Designing a minibinder for a Pseudoxanthomonas acyl carrier protein

The surface that the binder covers on this Pseudoxanthomonas acyl carrier protein is a helix and the loop that follows it, where nonpolar side chains lie beside acidic ones. The binder, 94 residues long, meets it with a set of β-strands. All structures and binding effects described here come from computation, and none has been measured in a laboratory.

Target sequence: MNEKDRILDRLRTMLQERFDADPNQVTEETKLSQLGVDSILMADMMIDIESDLDFTFKTLDLPKNPSVGDVVRLIQESMQPAG

Starting binder: MPLGTAIFEVIREADRSDESMVPESRPVTVNGRPRELRAILVVEDGRVIYAAMALRDADGRRVSKFPARIEAPVRGVTAEVDDDLNVEVTIVPA

Modelled complex:
Amino acid sequence: MNEKDRILDRLRTMLQERFDADPNQVTEETKLSQLGVDSILMADMMIDIESDLDFTFKTLDLPKNPSVGDVVRLIQESMQPAG
Amino acid sequence: MPLGTAIFEVIREADRSDESMVPESRPVTVNGRPRELRAILVVEDGRVIYAAMALRDADGRRVSKFPARIEAPVRGVTAEVDDDLNVEVTIVPA
Repeated sequence: MNEKDRILDRLRTMLQERFDADPNQVTEETKLSQLGVDSILMADMMIDIESDLDFTFKTLDLPKNPSVGDVVRLIQESMQPAG
Repeated sequence: MPLGTAIFEVIREADRSDESMVPESRPVTVNGRPRELRAILVVEDGRVIYAAMALRDADGRRVSKFPARIEAPVRGVTAEVDDDLNVEVTIVPA
């Protein structure tokens, strides 16, 4: 399983546990607002993601209505060495 | 600093966006040991409305979680870490 698929699967599990989202219907195109995730719930989820995947977000430059794919991309960017 | 005090400067007169999440990390020294006070702040209209917080080991891999939930608009937060690794958040009211 590659890094992207591992991250996506972990997010699906987290979204299922926290927001009762059907993981079979969660894709990279799914908007987090469609799953009932507001900005407060997002902050809680993202600090937990850092602990679960053992990394630190370098920035949180997300669009106003982020998708699951936007979060996956941000995680991947934050896991890459800067140099 | 024997008591870690972090002032998250999310409240500035030149606010940015309606909804933003600001990651903040502050080094703190607790009981003579380096730690990291990690936060993700939710900002609306230049005011902190929520803070998700965690304390990390010096390695950045072990997390003691101290989520602080602020469900009212405030200008900012001050976080203090005690010798038992508890985080106390003080709200700076609007």

At the start, binder M21, P23, I40, A52 and A54 cover a nonpolar patch formed by target M42, A43, M46, I47 and L60. Around it, binder R38 and R56 form salt bridges with target E50, binder K65 pairs with target D48, and binder Y50 hydrogen-bonds to target D44. Each variant is made from, and compared with, the best design so far, called the working design.

Variant 1. A52S, on strand 3, is predicted to leave binding about the same. Alanine lies against target A43 and I47, whereas serine keeps A43, leaves I47 and hydrogen-bonds to target D44. The polar gain may simply offset the nonpolar loss, and the starting binder remains the working design.

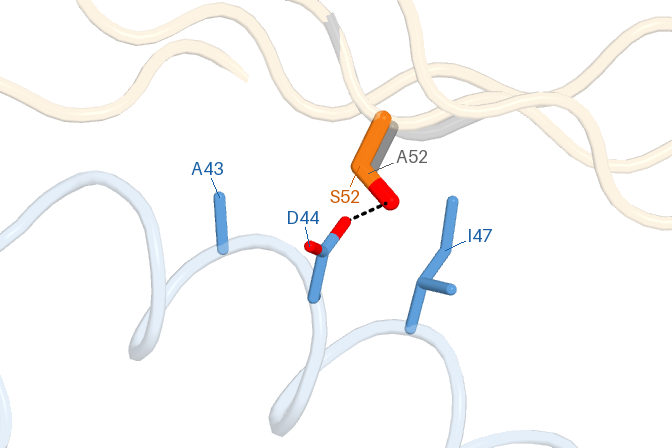
A52S beside target A43, D44 and I47, with the old side chain gray, the new one orange and target residues blue. Only one of the repeated predictions is pictured each time, with dashes for its possible hydrogen bonds; some don't hold up in repeat predictions, and the text doesn't count them.

Variant 2. Y50Q makes little difference to predicted binding and is not kept. On strand 3, glutamine still touches target I40 but loses the tyrosine's packing and hydrogen bond with target D44. A new salt bridge from binder K65 to that aspartate may compensate.

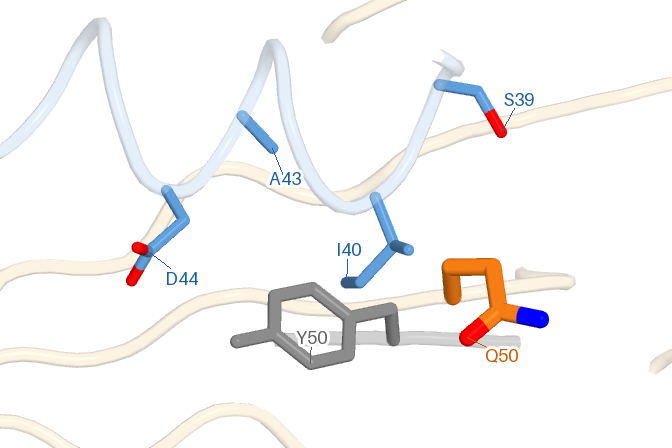
Y50Q with target S39, I40, A43 and D44.

Variant 3. With M53F, predicted binding is again essentially unchanged, so methionine stays. Either side chain only grazes target I47 from strand 3, which suggests that an aromatic ring has little to grip here.

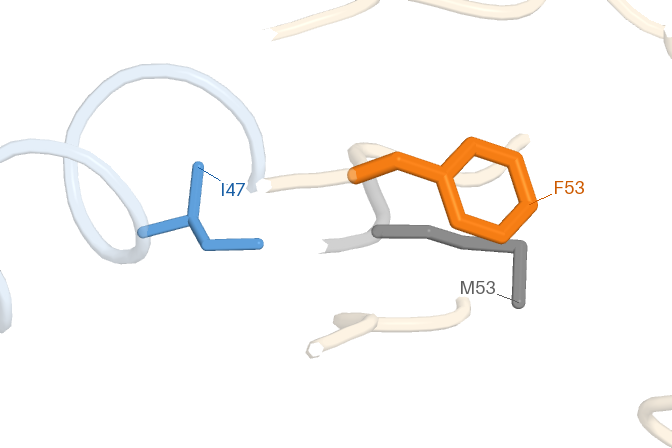
M53F and target I47.

Variant 4. M21I+A52Y+R69N is predicted to weaken binding and is dropped. On strand 1, the shorter, branched isoleucine holds target M42 and L60 but loses A43 and M46. The new tyrosine hydrogen-bonds to target D44 while binder Y50 loses its hold on that residue, so the two rings may compete. Binder position 69 makes no steady contact, and no single substitution can be blamed.

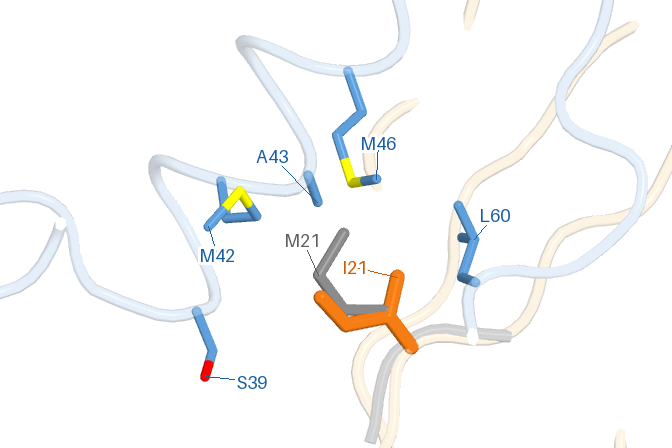
M21I among target M42, A43, M46 and L60.

Variant 5. E19L+I40P+A54S is predicted to weaken binding greatly and is discarded. No reliable bound structure emerges, so only the old contacts offer clues. Binder I40, on strand 2, normally nestles among target A43, M46, I47 and L60, binder A54 touches I47, and binder E19 has no steady partner. Proline lacks the backbone NH that strands use to pair, making it a plausible but unproven cause.

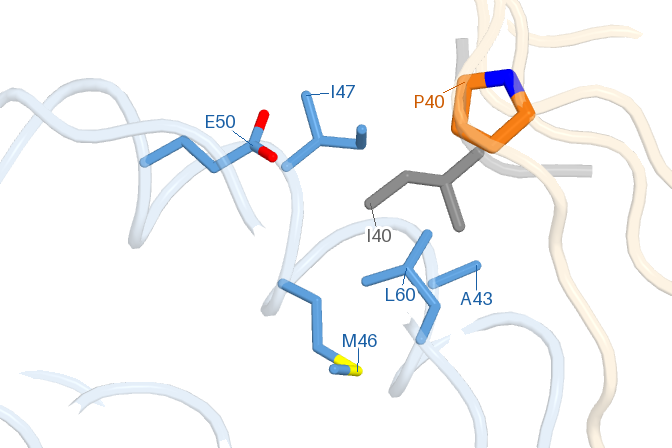
I40P with target A43, M46, I47 and L60.

Variant 6. V42A+I49T+Y50F has no clear effect on predicted binding and is set aside. Alanine on strand 2 nearly loses touch with target S39, and binder position 49 has no steady contact before or after. Phenylalanine cannot hydrogen-bond to target D44, but it rests on target I40, A43 and D44, while binder K65 pairs with the aspartate. As in variant 2, the tyrosine hydroxyl appears dispensable.

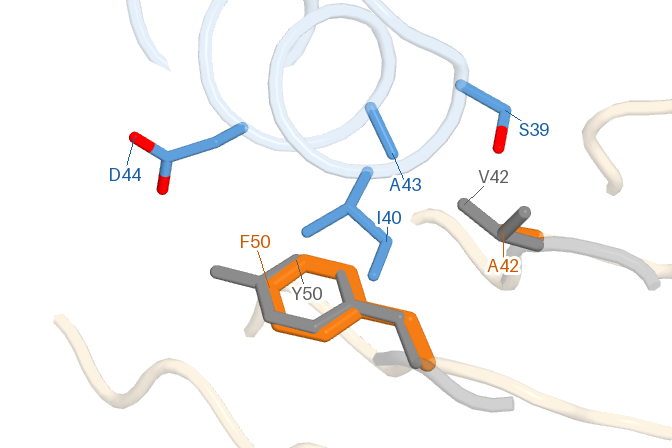
Y50F and V42A near target S39, I40, A43 and D44.

Variant 7. For M21T+R38Q+V42L, the prediction is a severe weakening of binding, and the working design stands. The binder cannot be placed on the target with confidence. Threonine is shorter and more polar than the methionine that spans the nonpolar patch, glutamine lacks the charge that pairs with target E50, and leucine adds bulk near target S39. Any of these could contribute.

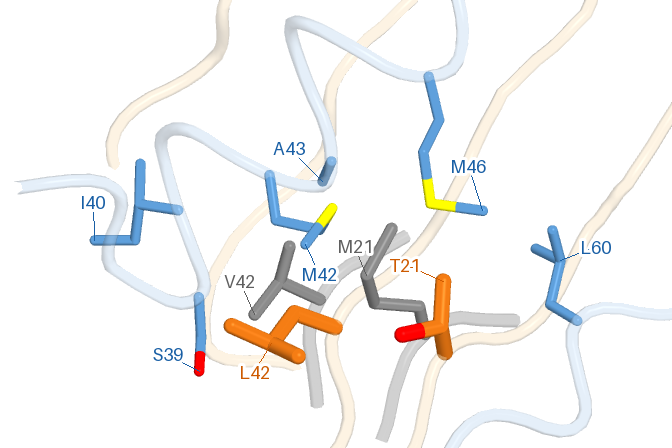
M21T and V42L with target S39, M42, A43, M46 and L60.

Variant 8. A52S+R62Q+K65R is predicted to strengthen binding and becomes the working design. Serine again hydrogen-bonds to target D44, and the loop glutamine finds a hydrogen bond to target S51 where arginine has no steady contact. On strand 4, lysine engages only target D48, but arginine bridges both D44 and D48, bonds to the D44 backbone and lies against I47. Its broad guanidinium group seems suited to acids one helical turn apart, although the gain belongs to the three substitutions together.

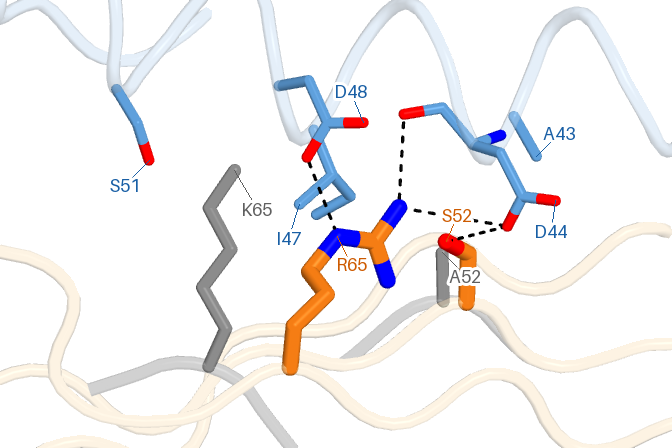
K65R and A52S facing target A43, D44, I47 and D48.

Variant 9. S52A+R65K+P67S leaves predicted binding roughly level and is not adopted. Binder positions 52 and 65 lose their bonds to target D44, and the lysine sits near the like charge of target R18, while binder position 67 only brushes D44 either way. New links from binder D18 to target K64 and from binder R56 to target T56 may make up the difference.

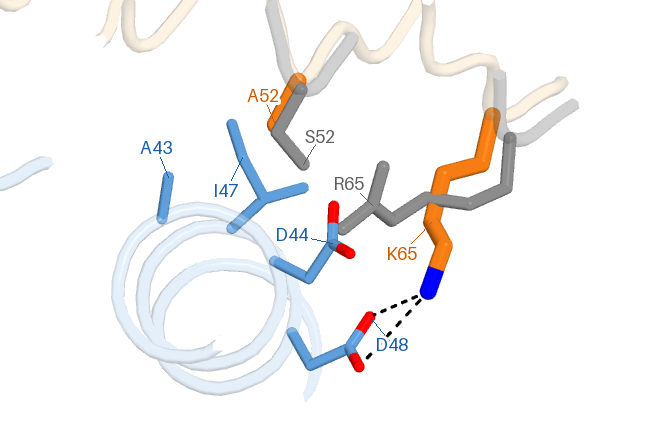
R65K and S52A with target A43, D44, I47 and D48.

Variant 10. P23S is predicted neither to strengthen nor to weaken binding appreciably, and proline stays. Both residues touch target L60 from strand 1, so that contact does not seem to require the proline ring.

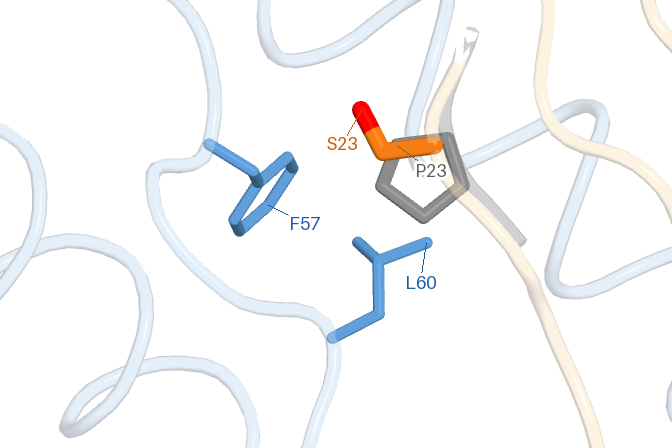
P23S near target F57 and L60.

Variant 11. Binding is predicted to weaken with I40W+R56Y+Q62Y, which is rejected. Tryptophan keeps the isoleucine's partners and adds target F57. However, binder Y56 on strand 3 replaces a salt bridge to target E50 with a hydrogen bond, and binder Y62 merely rests on target S51 instead of bonding to it. The extra packing may not repay these polar losses, or the rings may crowd the interface.

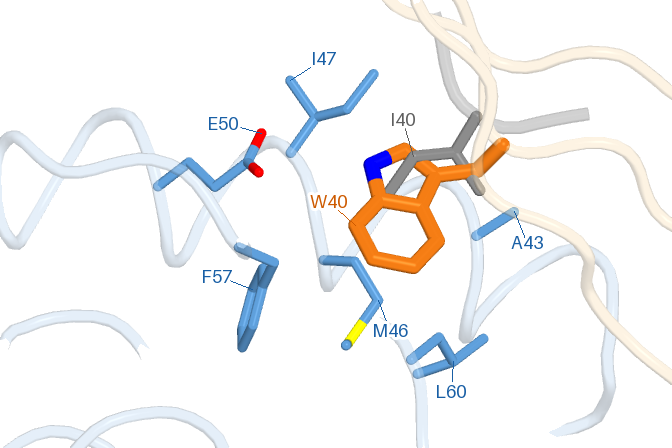
I40W among target A43, M46, I47, F57 and L60.

Variant 12. P23E+V42E+R65D is predicted to weaken binding sharply and goes no further. Aspartate gives up the arginine's salt bridges and puts a negative charge beside target D48. Both glutamates find contacts, binder E23 with target L60 and binder E42 with target S39, I40 and A43, but these are largely nonpolar neighbors. Adding acids opposite an acidic helix is the likely problem.

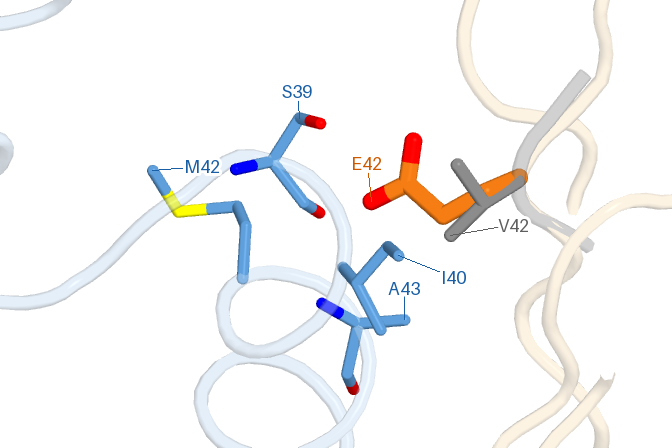
V42E beside target S39, I40, M42 and A43.

Variant 13. D83E+D84N+V92I is predicted to strengthen binding, and all three substitutions enter the working design. Binder positions 83 and 84 lie in a loop and 92 on strand 6. None touches the target steadily before or after, so the contacts do not explain the gain.

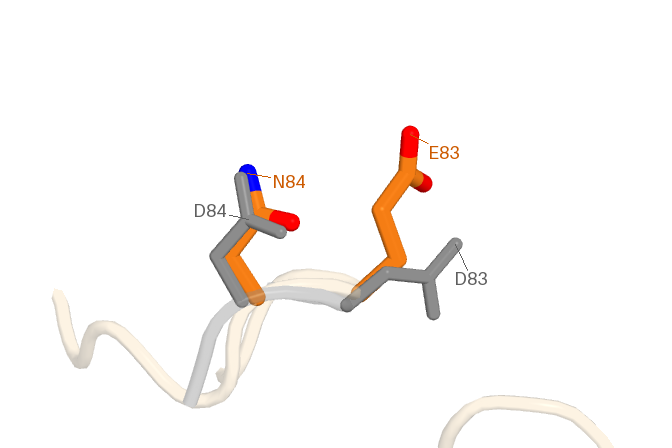
D83E and D84N on the binder, with no target residue close enough to draw.

Variant 14. R65K on its own is predicted to weaken binding, so arginine is retained. Lysine keeps the salt bridge to target D48, loses the one to D44 and comes near target R18, while binder Q62 loses its bond to target S51. This suggests that bridging both acids helps, though variant 9 shows that lysine can be tolerated alongside other changes.

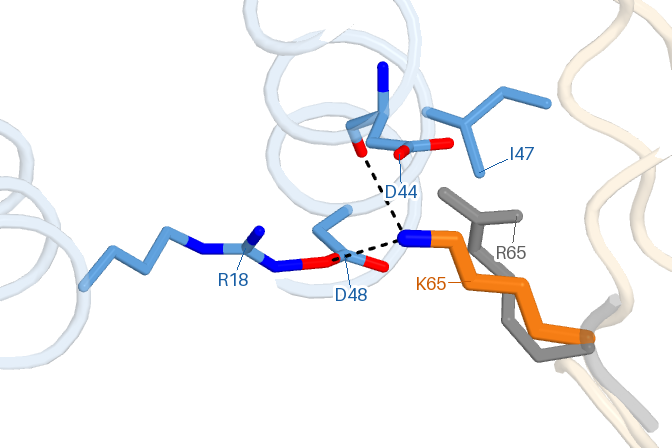
R65K with target R18, D44, I47 and D48.

Variant 15. R38Y, on strand 2, weakens predicted binding and is left behind. Tyrosine lies against target I47 and E50 and hydrogen-bonds to the latter, but the salt bridge is gone. A neutral hydroxyl is probably a poorer partner for this glutamate than a positive charge.

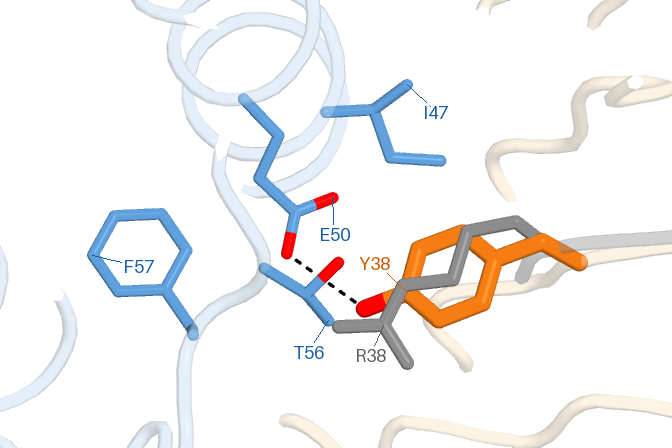
R38Y near target I47, E50, T56 and F57.

Variant 16. A39L is predicted to weaken binding, and alanine stays. Both residues hardly reach target I47 from strand 2, so direct contacts explain little. The larger leucine might disturb the binder's own packing.

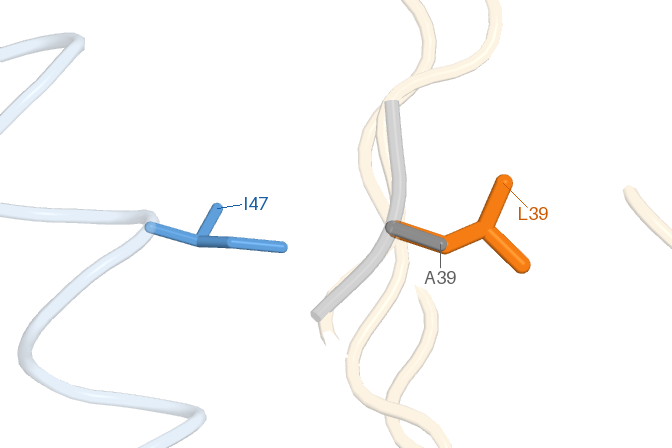
A39L and target I47.

Variant 17. Predicted binding holds about steady with M53L, which is not carried forward. Leucine only skims target I47, as methionine and phenylalanine do, consistent with a minor role for this position at the interface.

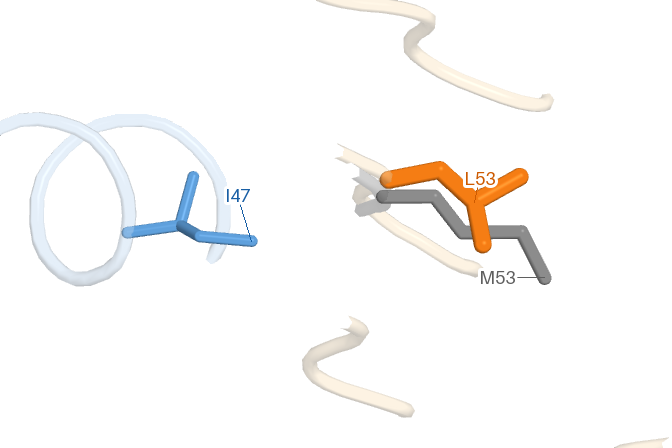
M53L and target I47.

Variant 18. D15A is predicted to strengthen binding greatly and joins the working design. Neither residue, on binder helix 1, has a steady target contact. Elsewhere, binder R38 gains packing with target I47, binder I49 with target I40, and binder R56 bonds to target T56, while binder E19 and Q62 lose their hydrogen bonds. Removing a negative charge may ease repulsion from the acidic target or let the binder settle differently, but the contacts leave the cause open.

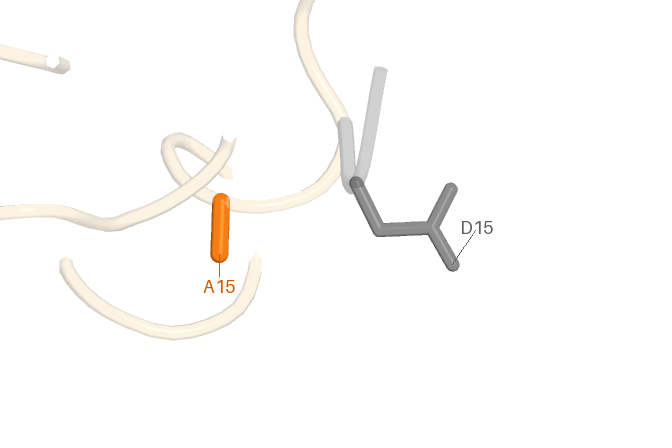
D15A, with the old binder laid onto the new pose and no target residue close enough to draw.

Variant 19. With R38N, binding is predicted to weaken, and the working design is kept. The short, neutral asparagine scarcely reaches target I47 or E50, and binder R56 also loses its salt bridge to E50. Together with R38Y, this points to a need for a long, positive side chain here.

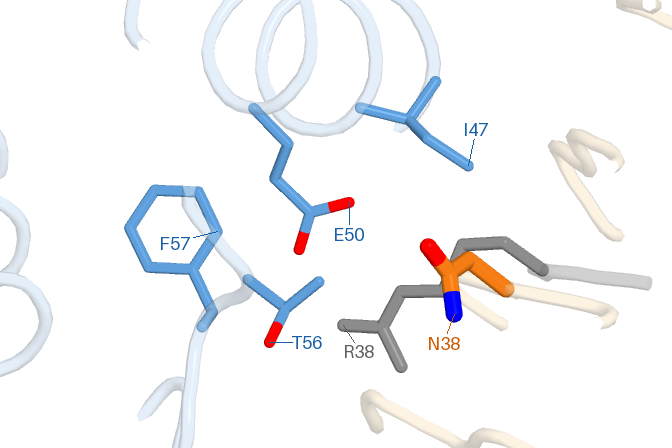
R38N near target I47, E50, T56 and F57.

The best design overall is variant 18, which carries D15A+A52S+R62Q+K65R+D83E+D84N+V92I relative to the start. Its interface is modelled with confidence, and it is predicted to bind far more strongly than the starting binder.

Final binder: MPLGTAIFEVIREAARSDESMVPESRPVTVNGRPRELRAILVVEDGRVIYASMALRDADGRQVSRFPARIEAPVRGVTAEVDENLNVEVTIIPA

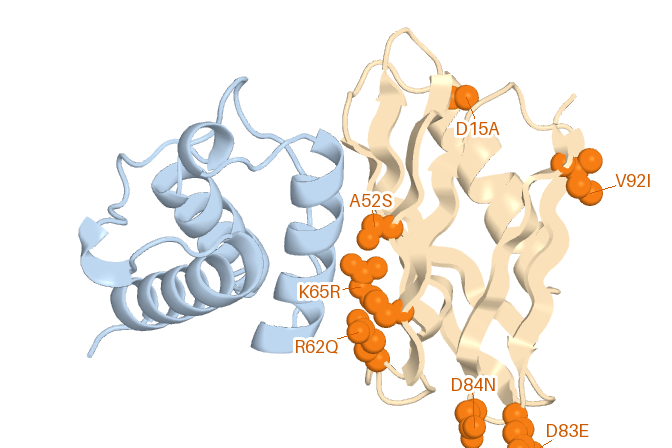
The whole final complex, with the target pale blue, the binder pale orange and side chains that differ from the start as orange spheres.

Against this target, the predictions favor a nonpolar center bordered by positive charge. Binder I40 covers target A43, M46, I47 and L60, with the flexible M21 beside it on target M42 and A43. Arginines at binder 38 and 56 pair with target E50, and one at 65 spans target D44 and D48; single substitutions support the choice at 38 and 65. Binder Y50 and S52 offer hydroxyls to target D44, although these positions tolerate some change, as do binder 23 and 53.

Away from direct contact, the predictions favor alanine over aspartate at binder 15, a small residue at 39, and E83, N84 and I92 as a set. They argue against neutral replacements for binder R38. On the less direct evidence of combined substitutions, they also disfavor new acids on the binding face, proline at binder 40, and additional large rings at the interface, even when those rings touch more of the target.